# Reading a nanobody interface, mutation by mutation

How does a binder grip a surface that mixes exposed hydrocarbon with charges of both signs? This site offers methionine, phenylalanine and proline among lysines, glutamates and threonines, mostly on helices. It belongs to a stress-response A/B barrel domain-containing protein from the Leotiomyceta fungi, and the sequence may cover just one domain.

Target: MAPITRVTMIKLREEDIDMALKGFETFAKTQTKEGKPYILSMEAGPARGSVRDQGYTFVTKSVFTCVDDQKFYEDKCPAHQEYKTFLKENTSGVSGLISVNFEPSCSFSI

Starting nanobody (VHH): QVQLQESGGGLVQPGGSLRLSCAASGTTSSFWARGWYRQAPGKERELVASILYLGSTYYAESVEGRFTISRDNVKNTLYLQMNSLKPEDTAMYYCRDFFDDSWGQGTQVTVSS

Here is the predicted structure of the unmutated complex.
Amino acid sequence: MAPITRVTMIKLREEDIDMALKGFETFAKTQTKEGKPYILSMEAGPARGSVRDQGYTFVTKSVFTCVDDQKFYEDKCPAHQEYKTFLKENTSGVSGLISVNFEPSCSFSI
Amino acid sequence: QVQLQESGGGLVQPGGSLRLSCAASGTTSSFWARGWYRQAPGKERELVASILYLGSTYYAESVEGRFTISRDNVKNTLYLQMNSLKPEDTAMYYCRDFFDDSWGQGTQVTVSS
């Protein structure tokens, strides 16, 4: 199965980024499907800023083994639902969010 | 920083029950995720059960149906009810707060006839 990569960009106020990151780390430590961790990799961090960032300040990247796991993440994963609620309750709010899923068609590394 | 203290371990016969407690103090929050880990001699520490902010629970396959995790948000205390104990459950049991990444010092559970 080809892995699915999900990139999520979020508009958060600068003072909320550390809290969002702590919540994401908690999510990473608690995510399970059928009793086992299922997300192949998880990364998050503050945006470094650019002229084309359109005000997005926080970025996550998650890699799934297959499309079924990515759908479970979106629809049923309790840790993911908890993280979304955590963000809503522990920040001044998410003023923008973009999520993209893709299957890498080409890859390059040095 | 949250401080965690486990209690309730002991010696019990196979088939018996124990209830572990983990009291949290210091800078505490009722919004965090917590769990129980165990470490048997010669083995790595493993997650046994967890409970998330909204009350979702996870159980390791080896304990599902026998152990129940719960919490008391007023007392800021996490519990592990352990029923139908087996010799394989013998381990040092640790409480963890995932948000602060804090650990208790552990409580020993020994299941032996």

Numbering is sequential along each chain, not an antibody scheme. All structures and binding verdicts are computed predictions, untested by experiment. Each variant is built on and compared with the current lead, initially the starting nanobody.

## 1. Y53L and F98N

Q: What happens with Y53L in CDR2 and F98N in CDR3?

A: Predicted binding is greatly reduced, and no reliable pose emerges. In the current lead, binder Tyr53 hydrogen-bonds to target Glu89, while binder Phe98 lies against target Lys29 and Thr30. Leucine lacks the hydroxyl and asparagine the broad ring; either loss could matter.

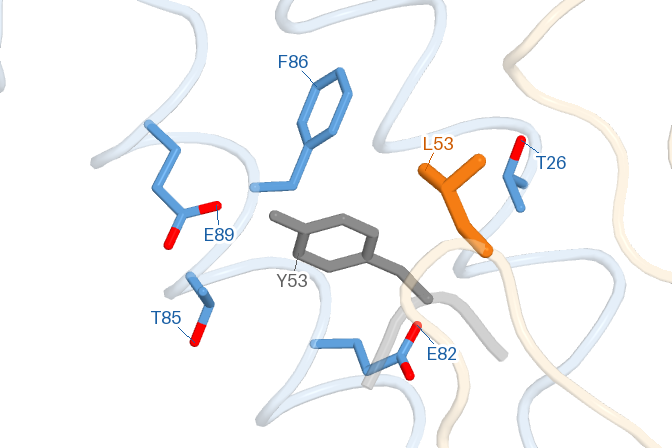
Y53L near target Glu82, Phe86 and Glu89, with the old side chain gray, the new one orange and target residues blue. Dashes in these pictures mark polar contacts in a single prediction; some don't hold up in repeat predictions, and the text doesn't count them.

## 2. S56Y and D101Y

Q: How do two new tyrosines, S56Y in CDR2 and D101Y in CDR3, fare?

A: The pair badly underperforms in silico, leaving the placement uncertain. Binder Ser56 only grazes target Pro78 and Glu82, whereas binder Asp101 forms a salt bridge with target Lys29. Added bulk and lost charge are both possible causes.

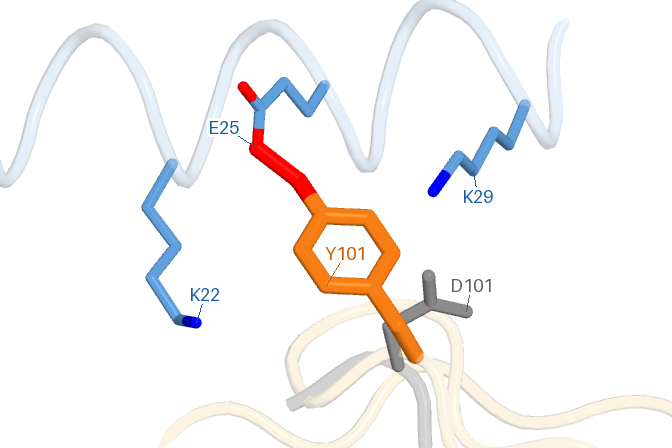
D101Y beside target Lys22, Glu25 and Lys29.

## 3. Y58K

Q: What does Y58K do in CDR2?

A: It is predicted to be very harmful, with no dependable pose. Binder Tyr58 rests on target Thr32 and Gly35 and hydrogen-bonds to the Gly35 backbone. A long, positive side chain may suit this loop poorly, since it also carries target Lys36.

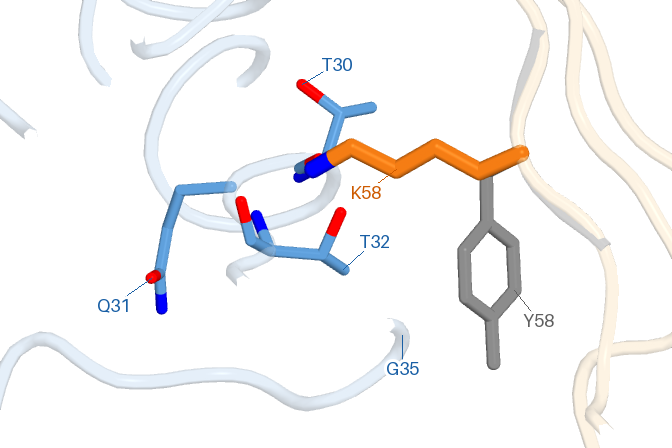
Y58K overlaid on the earlier design's pose, near target Thr32 and Gly35.

## 4. L52D and Y53I

Q: How do the CDR2 neighbors L52D and Y53I compare with the current lead?

A: They are far inferior by the score, and the docking is unresolved. Binder Leu52 nestles among target Thr30, Pro78, Ala79 and Glu82. Aspartate would put negative charge beside that glutamate, but isoleucine also removes the Tyr53 hydroxyl, so the cause remains open.

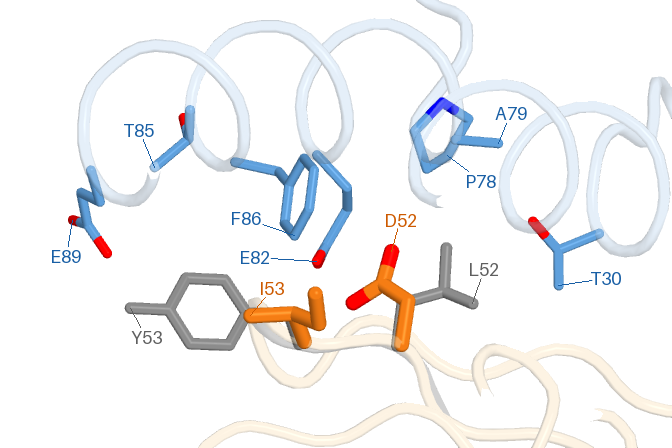
L52D and Y53I overlaid on the earlier design's pose, near target Pro78, Glu82 and Glu89.

## 5. Y58S

Q: What follows from Y58S?

A: Predicted binding is improved, and this variant becomes the current lead. Binder Ser58 trades the tyrosine's loop contacts for a hydrogen bond to target Thr32, and binder Phe31 settles against target Thr26. A short, neutral hydroxyl side chain seems to fit this loop better than tyrosine or lysine.

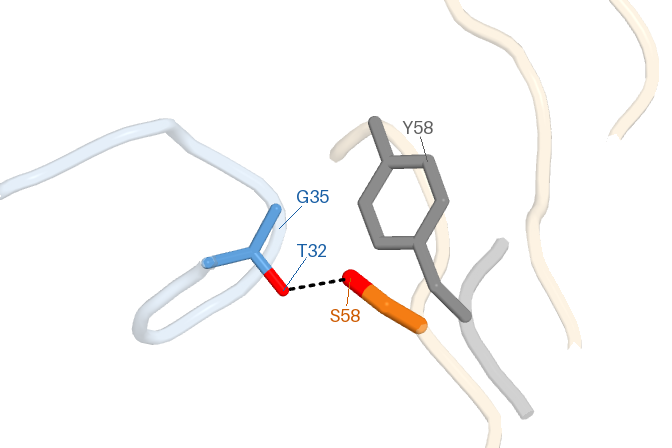
Y58S beside target Thr32 and Gly35.

## 6. A33P

Q: What is the effect of A33P in CDR1?

A: It outperforms the current lead in silico and is carried forward with Y58S. Binder Ala33 only brushes target Thr26 and Thr30, but proline sits firmly against Thr26. Binder Trp32 and Tyr53 gain contact with target Phe86, Tyr53 hydrogen-bonds to target Asn90, and binder Phe31 leaves Thr26 and Phe86. Proline's ring may both fill space and steady the loop.

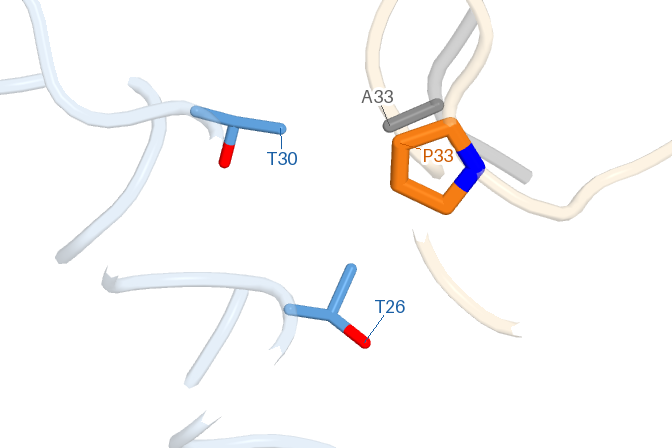
A33P beside target Thr26 and Thr30.

## 7. S56K and F99M

Q: What comes of pairing S56K with F99M in CDR3?

A: Predicted binding drops sharply, and no convincing complex forms. In the current lead, binder Ser56 hydrogen-bonds to target Glu82, and binder Phe99 covers target Met19, Lys22, Thr26 and Phe86. Flexible methionine may fill that patch less well than a ring, although the lysine could also be responsible.

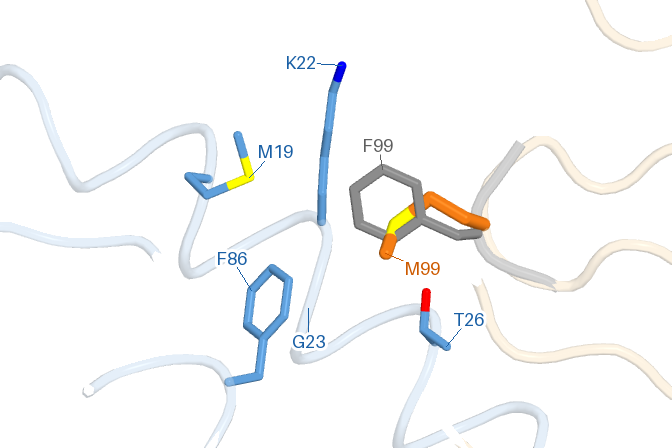
F99M among target Met19, Lys22, Thr26 and Phe86.

## 8. W32F

Q: How does W32F, one CDR1 aromatic for another, perform?

A: It is inferior by the score. Binder Trp32 leans on target Phe86, whereas phenylalanine keeps no consistent contact with the target. The larger indole probably supplies the necessary reach.

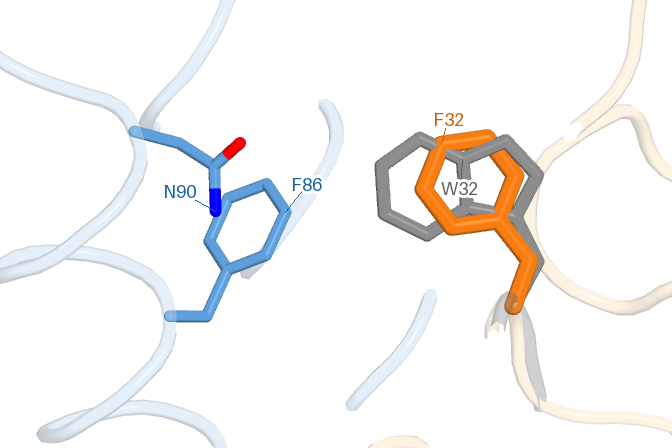
W32F near target Phe86 and Asn90.

## 9. D101I

Q: What does D101I do on its own?

A: The mutation is predicted to be strongly harmful, and the pose becomes uncertain. Isoleucine cannot reproduce the salt bridge from binder Asp101 to target Lys29. This single change suggests that the charge pair matters.

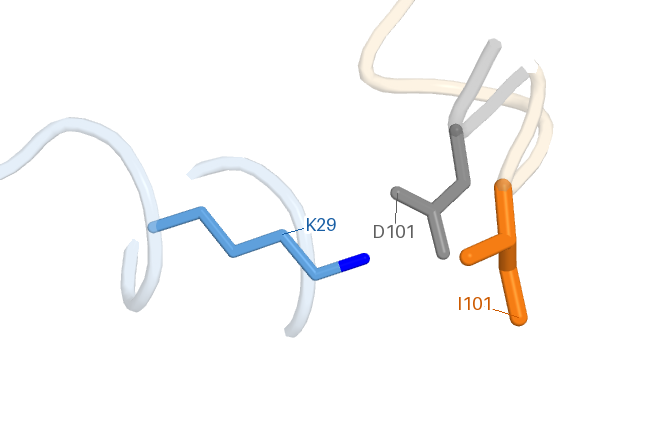
D101I beside target Lys29.

## 10. F98Y

Q: What difference does the added hydroxyl of F98Y make?

A: The variant underperforms in silico by a wide margin. Binder Tyr98 still lies on target Lys29 and Thr30, though its backbone hydrogen bond to Lys29 disappears and binder Phe99 loses touch with target Thr26. These modest shifts do not clearly explain so large a decline.

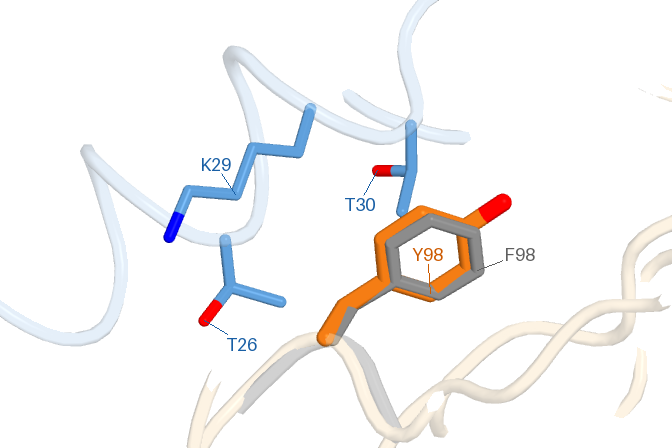
F98Y near target Thr26, Lys29 and Thr30.

## 11. F99Q

Q: How does F99Q fare?

A: Predicted binding is much reduced. Binder Gln99 merely skims target Thr26, giving up the ring's contacts with target Met19, Lys22 and Phe86. Binder Trp32 gains packing and a hydrogen bond at Thr26, while binder Phe98 loses its backbone bond to target Lys29. A polar amide appears a poor cover for this largely nonpolar patch.

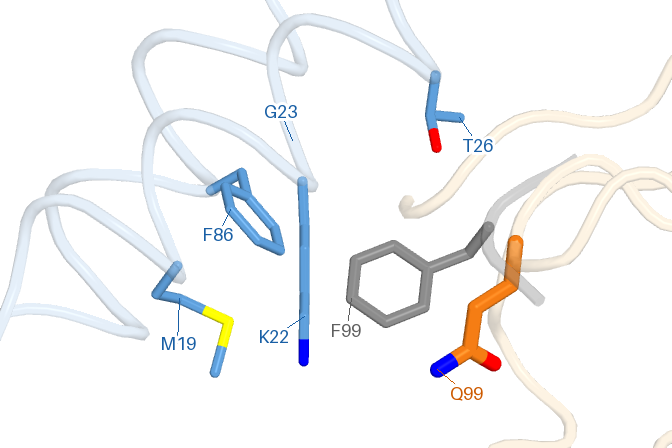
F99Q among target Met19, Lys22, Thr26 and Phe86.

## 12. Y59F and F99T

Q: What happens when Y59F in CDR2 accompanies F99T?

A: The combination is far inferior by the score and has no trustworthy pose. Binder Tyr59 hardly meets target Gly35, so shrinking the well-packed Phe99 to threonine is the likelier cause, though the pair cannot establish that.

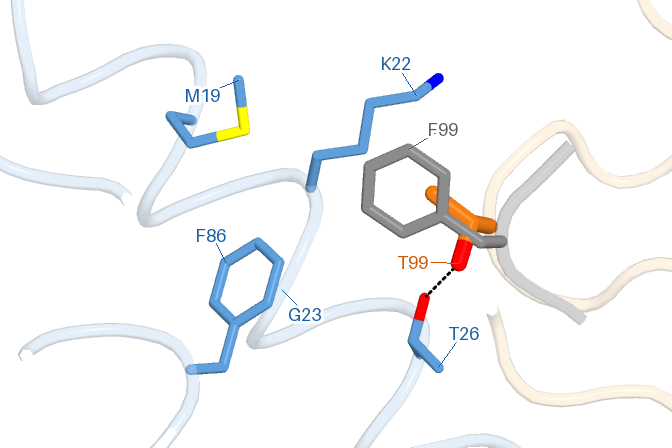
F99T near target Met19, Lys22 and Phe86.

## 13. L52T and L54S

Q: What results from L52T and L54S in CDR2?

A: Together they are predicted to be very harmful, with the binder's position unresolved. Both swap leucine for a smaller, polar residue. That may thin the packing of binder Leu52 around target Pro78 and Ala79, of binder Leu54 on target Glu82 and Thr85, or both.

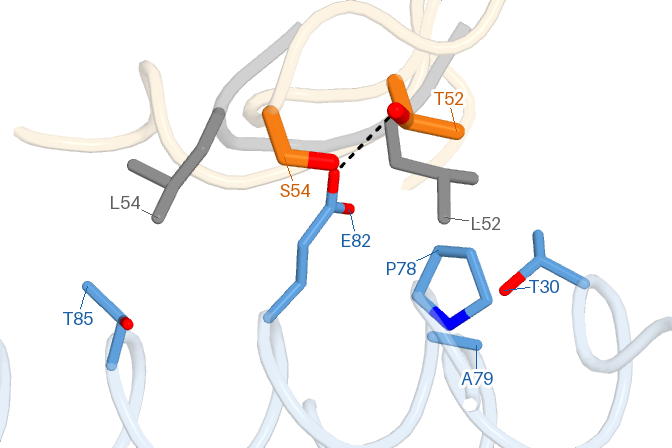
L52T and L54S near target Pro78, Ala79, Glu82 and Thr85.

## 14. F99V

Q: How does the nonpolar substitution F99V perform?

A: It heavily underperforms in silico, yielding no reliable pose. Valine is probably too short to span target Met19, Lys22 and Phe86 as binder Phe99 does. Hydrophobicity alone seems insufficient here.

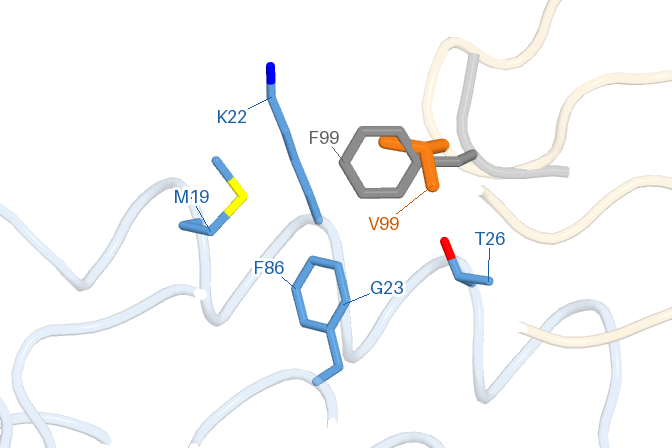
F99V among target Met19, Lys22, Thr26 and Phe86.

## 15. L52Q

Q: What does L52Q do alone?

A: Predicted binding falls steeply, and no settled pose is found. Glutamine is close to leucine in size but brings an amide to target Thr30, Pro78 and Ala79. That niche apparently prefers hydrocarbon.

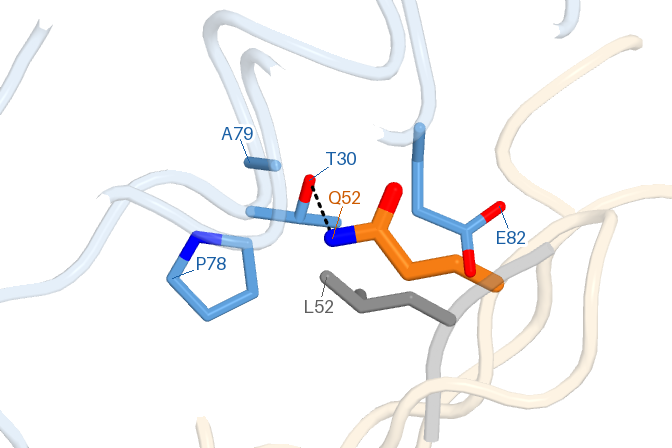
L52Q beside target Thr30, Pro78, Ala79 and Glu82.

## 16. L52R

Q: And what about L52R?

A: It is markedly inferior by the score, again without a credible pose. Arginine could in principle pair with target Glu82, but its length and charge probably fit badly where binder Leu52 packs.

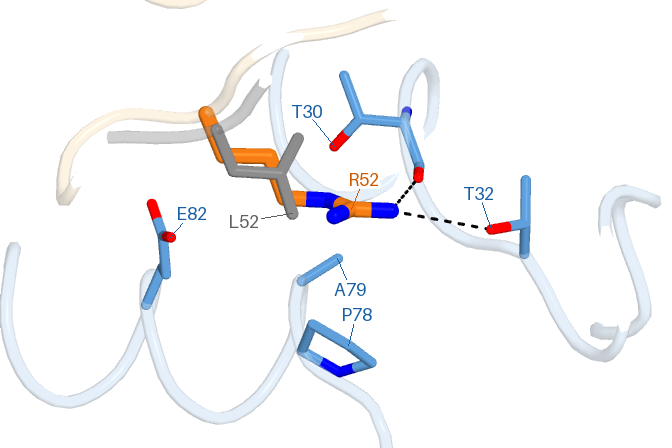
L52R near target Thr30, Thr32, Pro78 and Glu82.

## 17. S56V and R96Q

Q: What is the joint effect of S56V and R96Q in CDR3?

A: Predicted binding is severely reduced, and the arrangement is uncertain. Glutamine removes the positive charge of binder Arg96 near target Lys29, while valine removes the Ser56 hydroxyl near target Glu82. Any relief from repulsion seems outweighed, but the two effects cannot be separated.

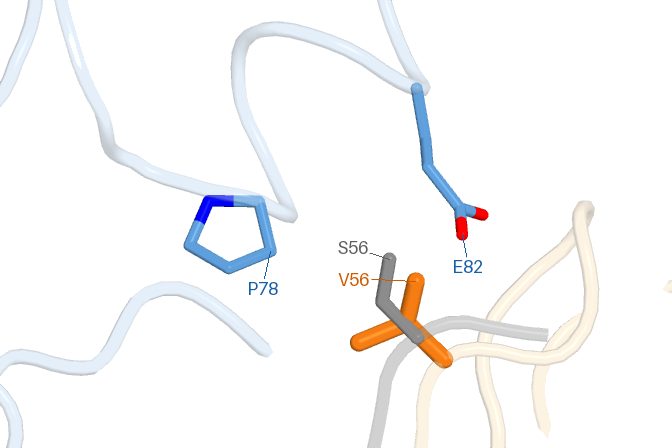
S56V beside target Pro78 and Glu82.

## 18. Y53S and L54Q

Q: How do Y53S and L54Q fare together?

A: The pair is superior by the score and joins Y58S and A33P in the current lead. Both binder positions keep their backbone hydrogen bonds to target Glu82. Ser53 gives up target Phe86, Glu89 and Asn90, and Gln54 still rests on Glu82 but leaves target Thr85. Binder Ser56 exchanges its Glu82 bonds for packing on target Pro78, and binder Phe98 loses its backbone bond to target Lys29.

These mostly lost contacts do not explain the gain, and neither mutation can be credited alone. They do suggest that the Tyr53 and Leu54 side chains are replaceable.

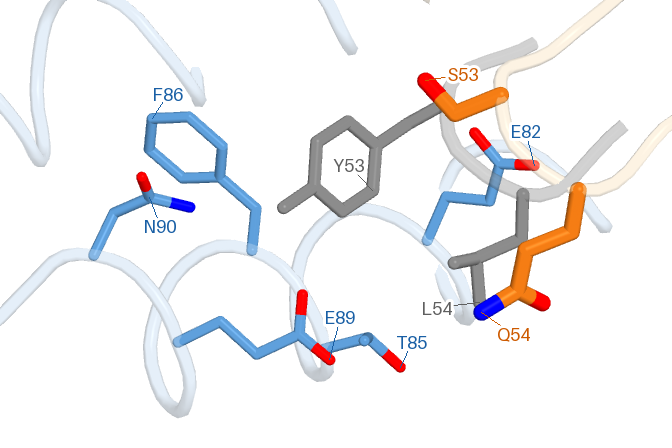
Y53S and L54Q near target Glu82, Thr85, Phe86 and Glu89.

## 19. W32V and F98E

Q: What happens with W32V and F98E?

A: They are predicted to be highly harmful, leaving no dependable pose. Binder Trp32 loses the ring that reaches target Phe86, and binder Phe98 loses the one lying on target Lys29 and Thr30. Glutamate might pair with Lys29, but any such benefit appears insufficient.

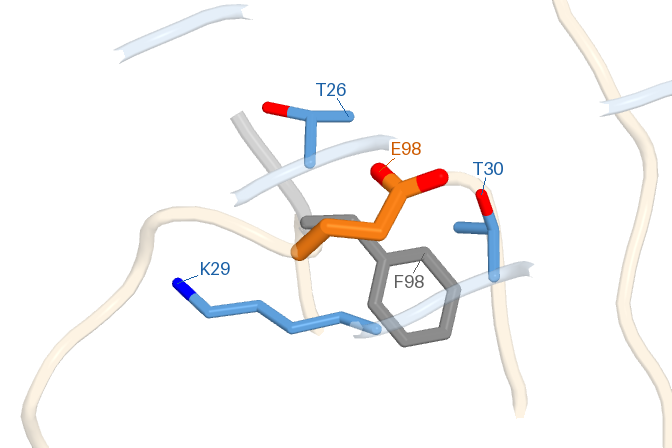
F98E overlaid on the earlier design's pose, near target Thr26, Lys29 and Thr30.

## What this target wants

The best design is variant 18, carrying A33P, Y53S, L54Q and Y58S. It far outperforms the starting nanobody in silico, although its predicted interface is only moderately confident.

Final nanobody: QVQLQESGGGLVQPGGSLRLSCAASGTTSSFWPRGWYRQAPGKERELVASILSQGSTSYAESVEGRFTISRDNVKNTLYLQMNSLKPEDTAMYYCRDFFDDSWGQGTQVTVSS

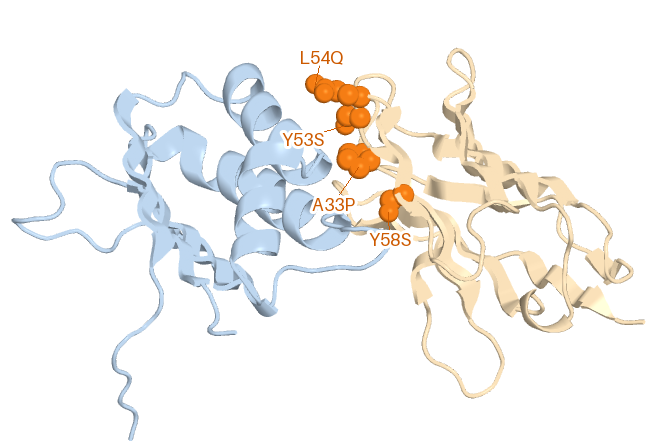
The final complex, with the target pale blue, the binder pale orange and side chains differing from the start shown as orange spheres.

The predictions favor well-fitted nonpolar anchors on the binder: Phe99 across target Met19, Lys22 and Phe86; Phe98 on target Lys29 and Thr30; Trp32 against target Phe86; and Leu52 at target Thr30, Pro78, Ala79 and Glu82. They also favor a negative charge at binder position 101 to meet target Lys29.

Around these anchors, the preferred binder residues are proline at 33 against target Thr26 and serine at 58 bonding to target Thr32. Ser53 and Gln54 are favored as a pair, holding target Glu82 through their backbones. Binder Ser56 and Arg96 are changed only alongside other mutations, so their individual needs remain unsettled.

The predictions argue against polar or charged residues at binder position 52, lysine at 58, smaller or polar residues at 99, and loss of the acid at 101. Even the conservative aromatic swaps W32F and F98Y reduce predicted binding.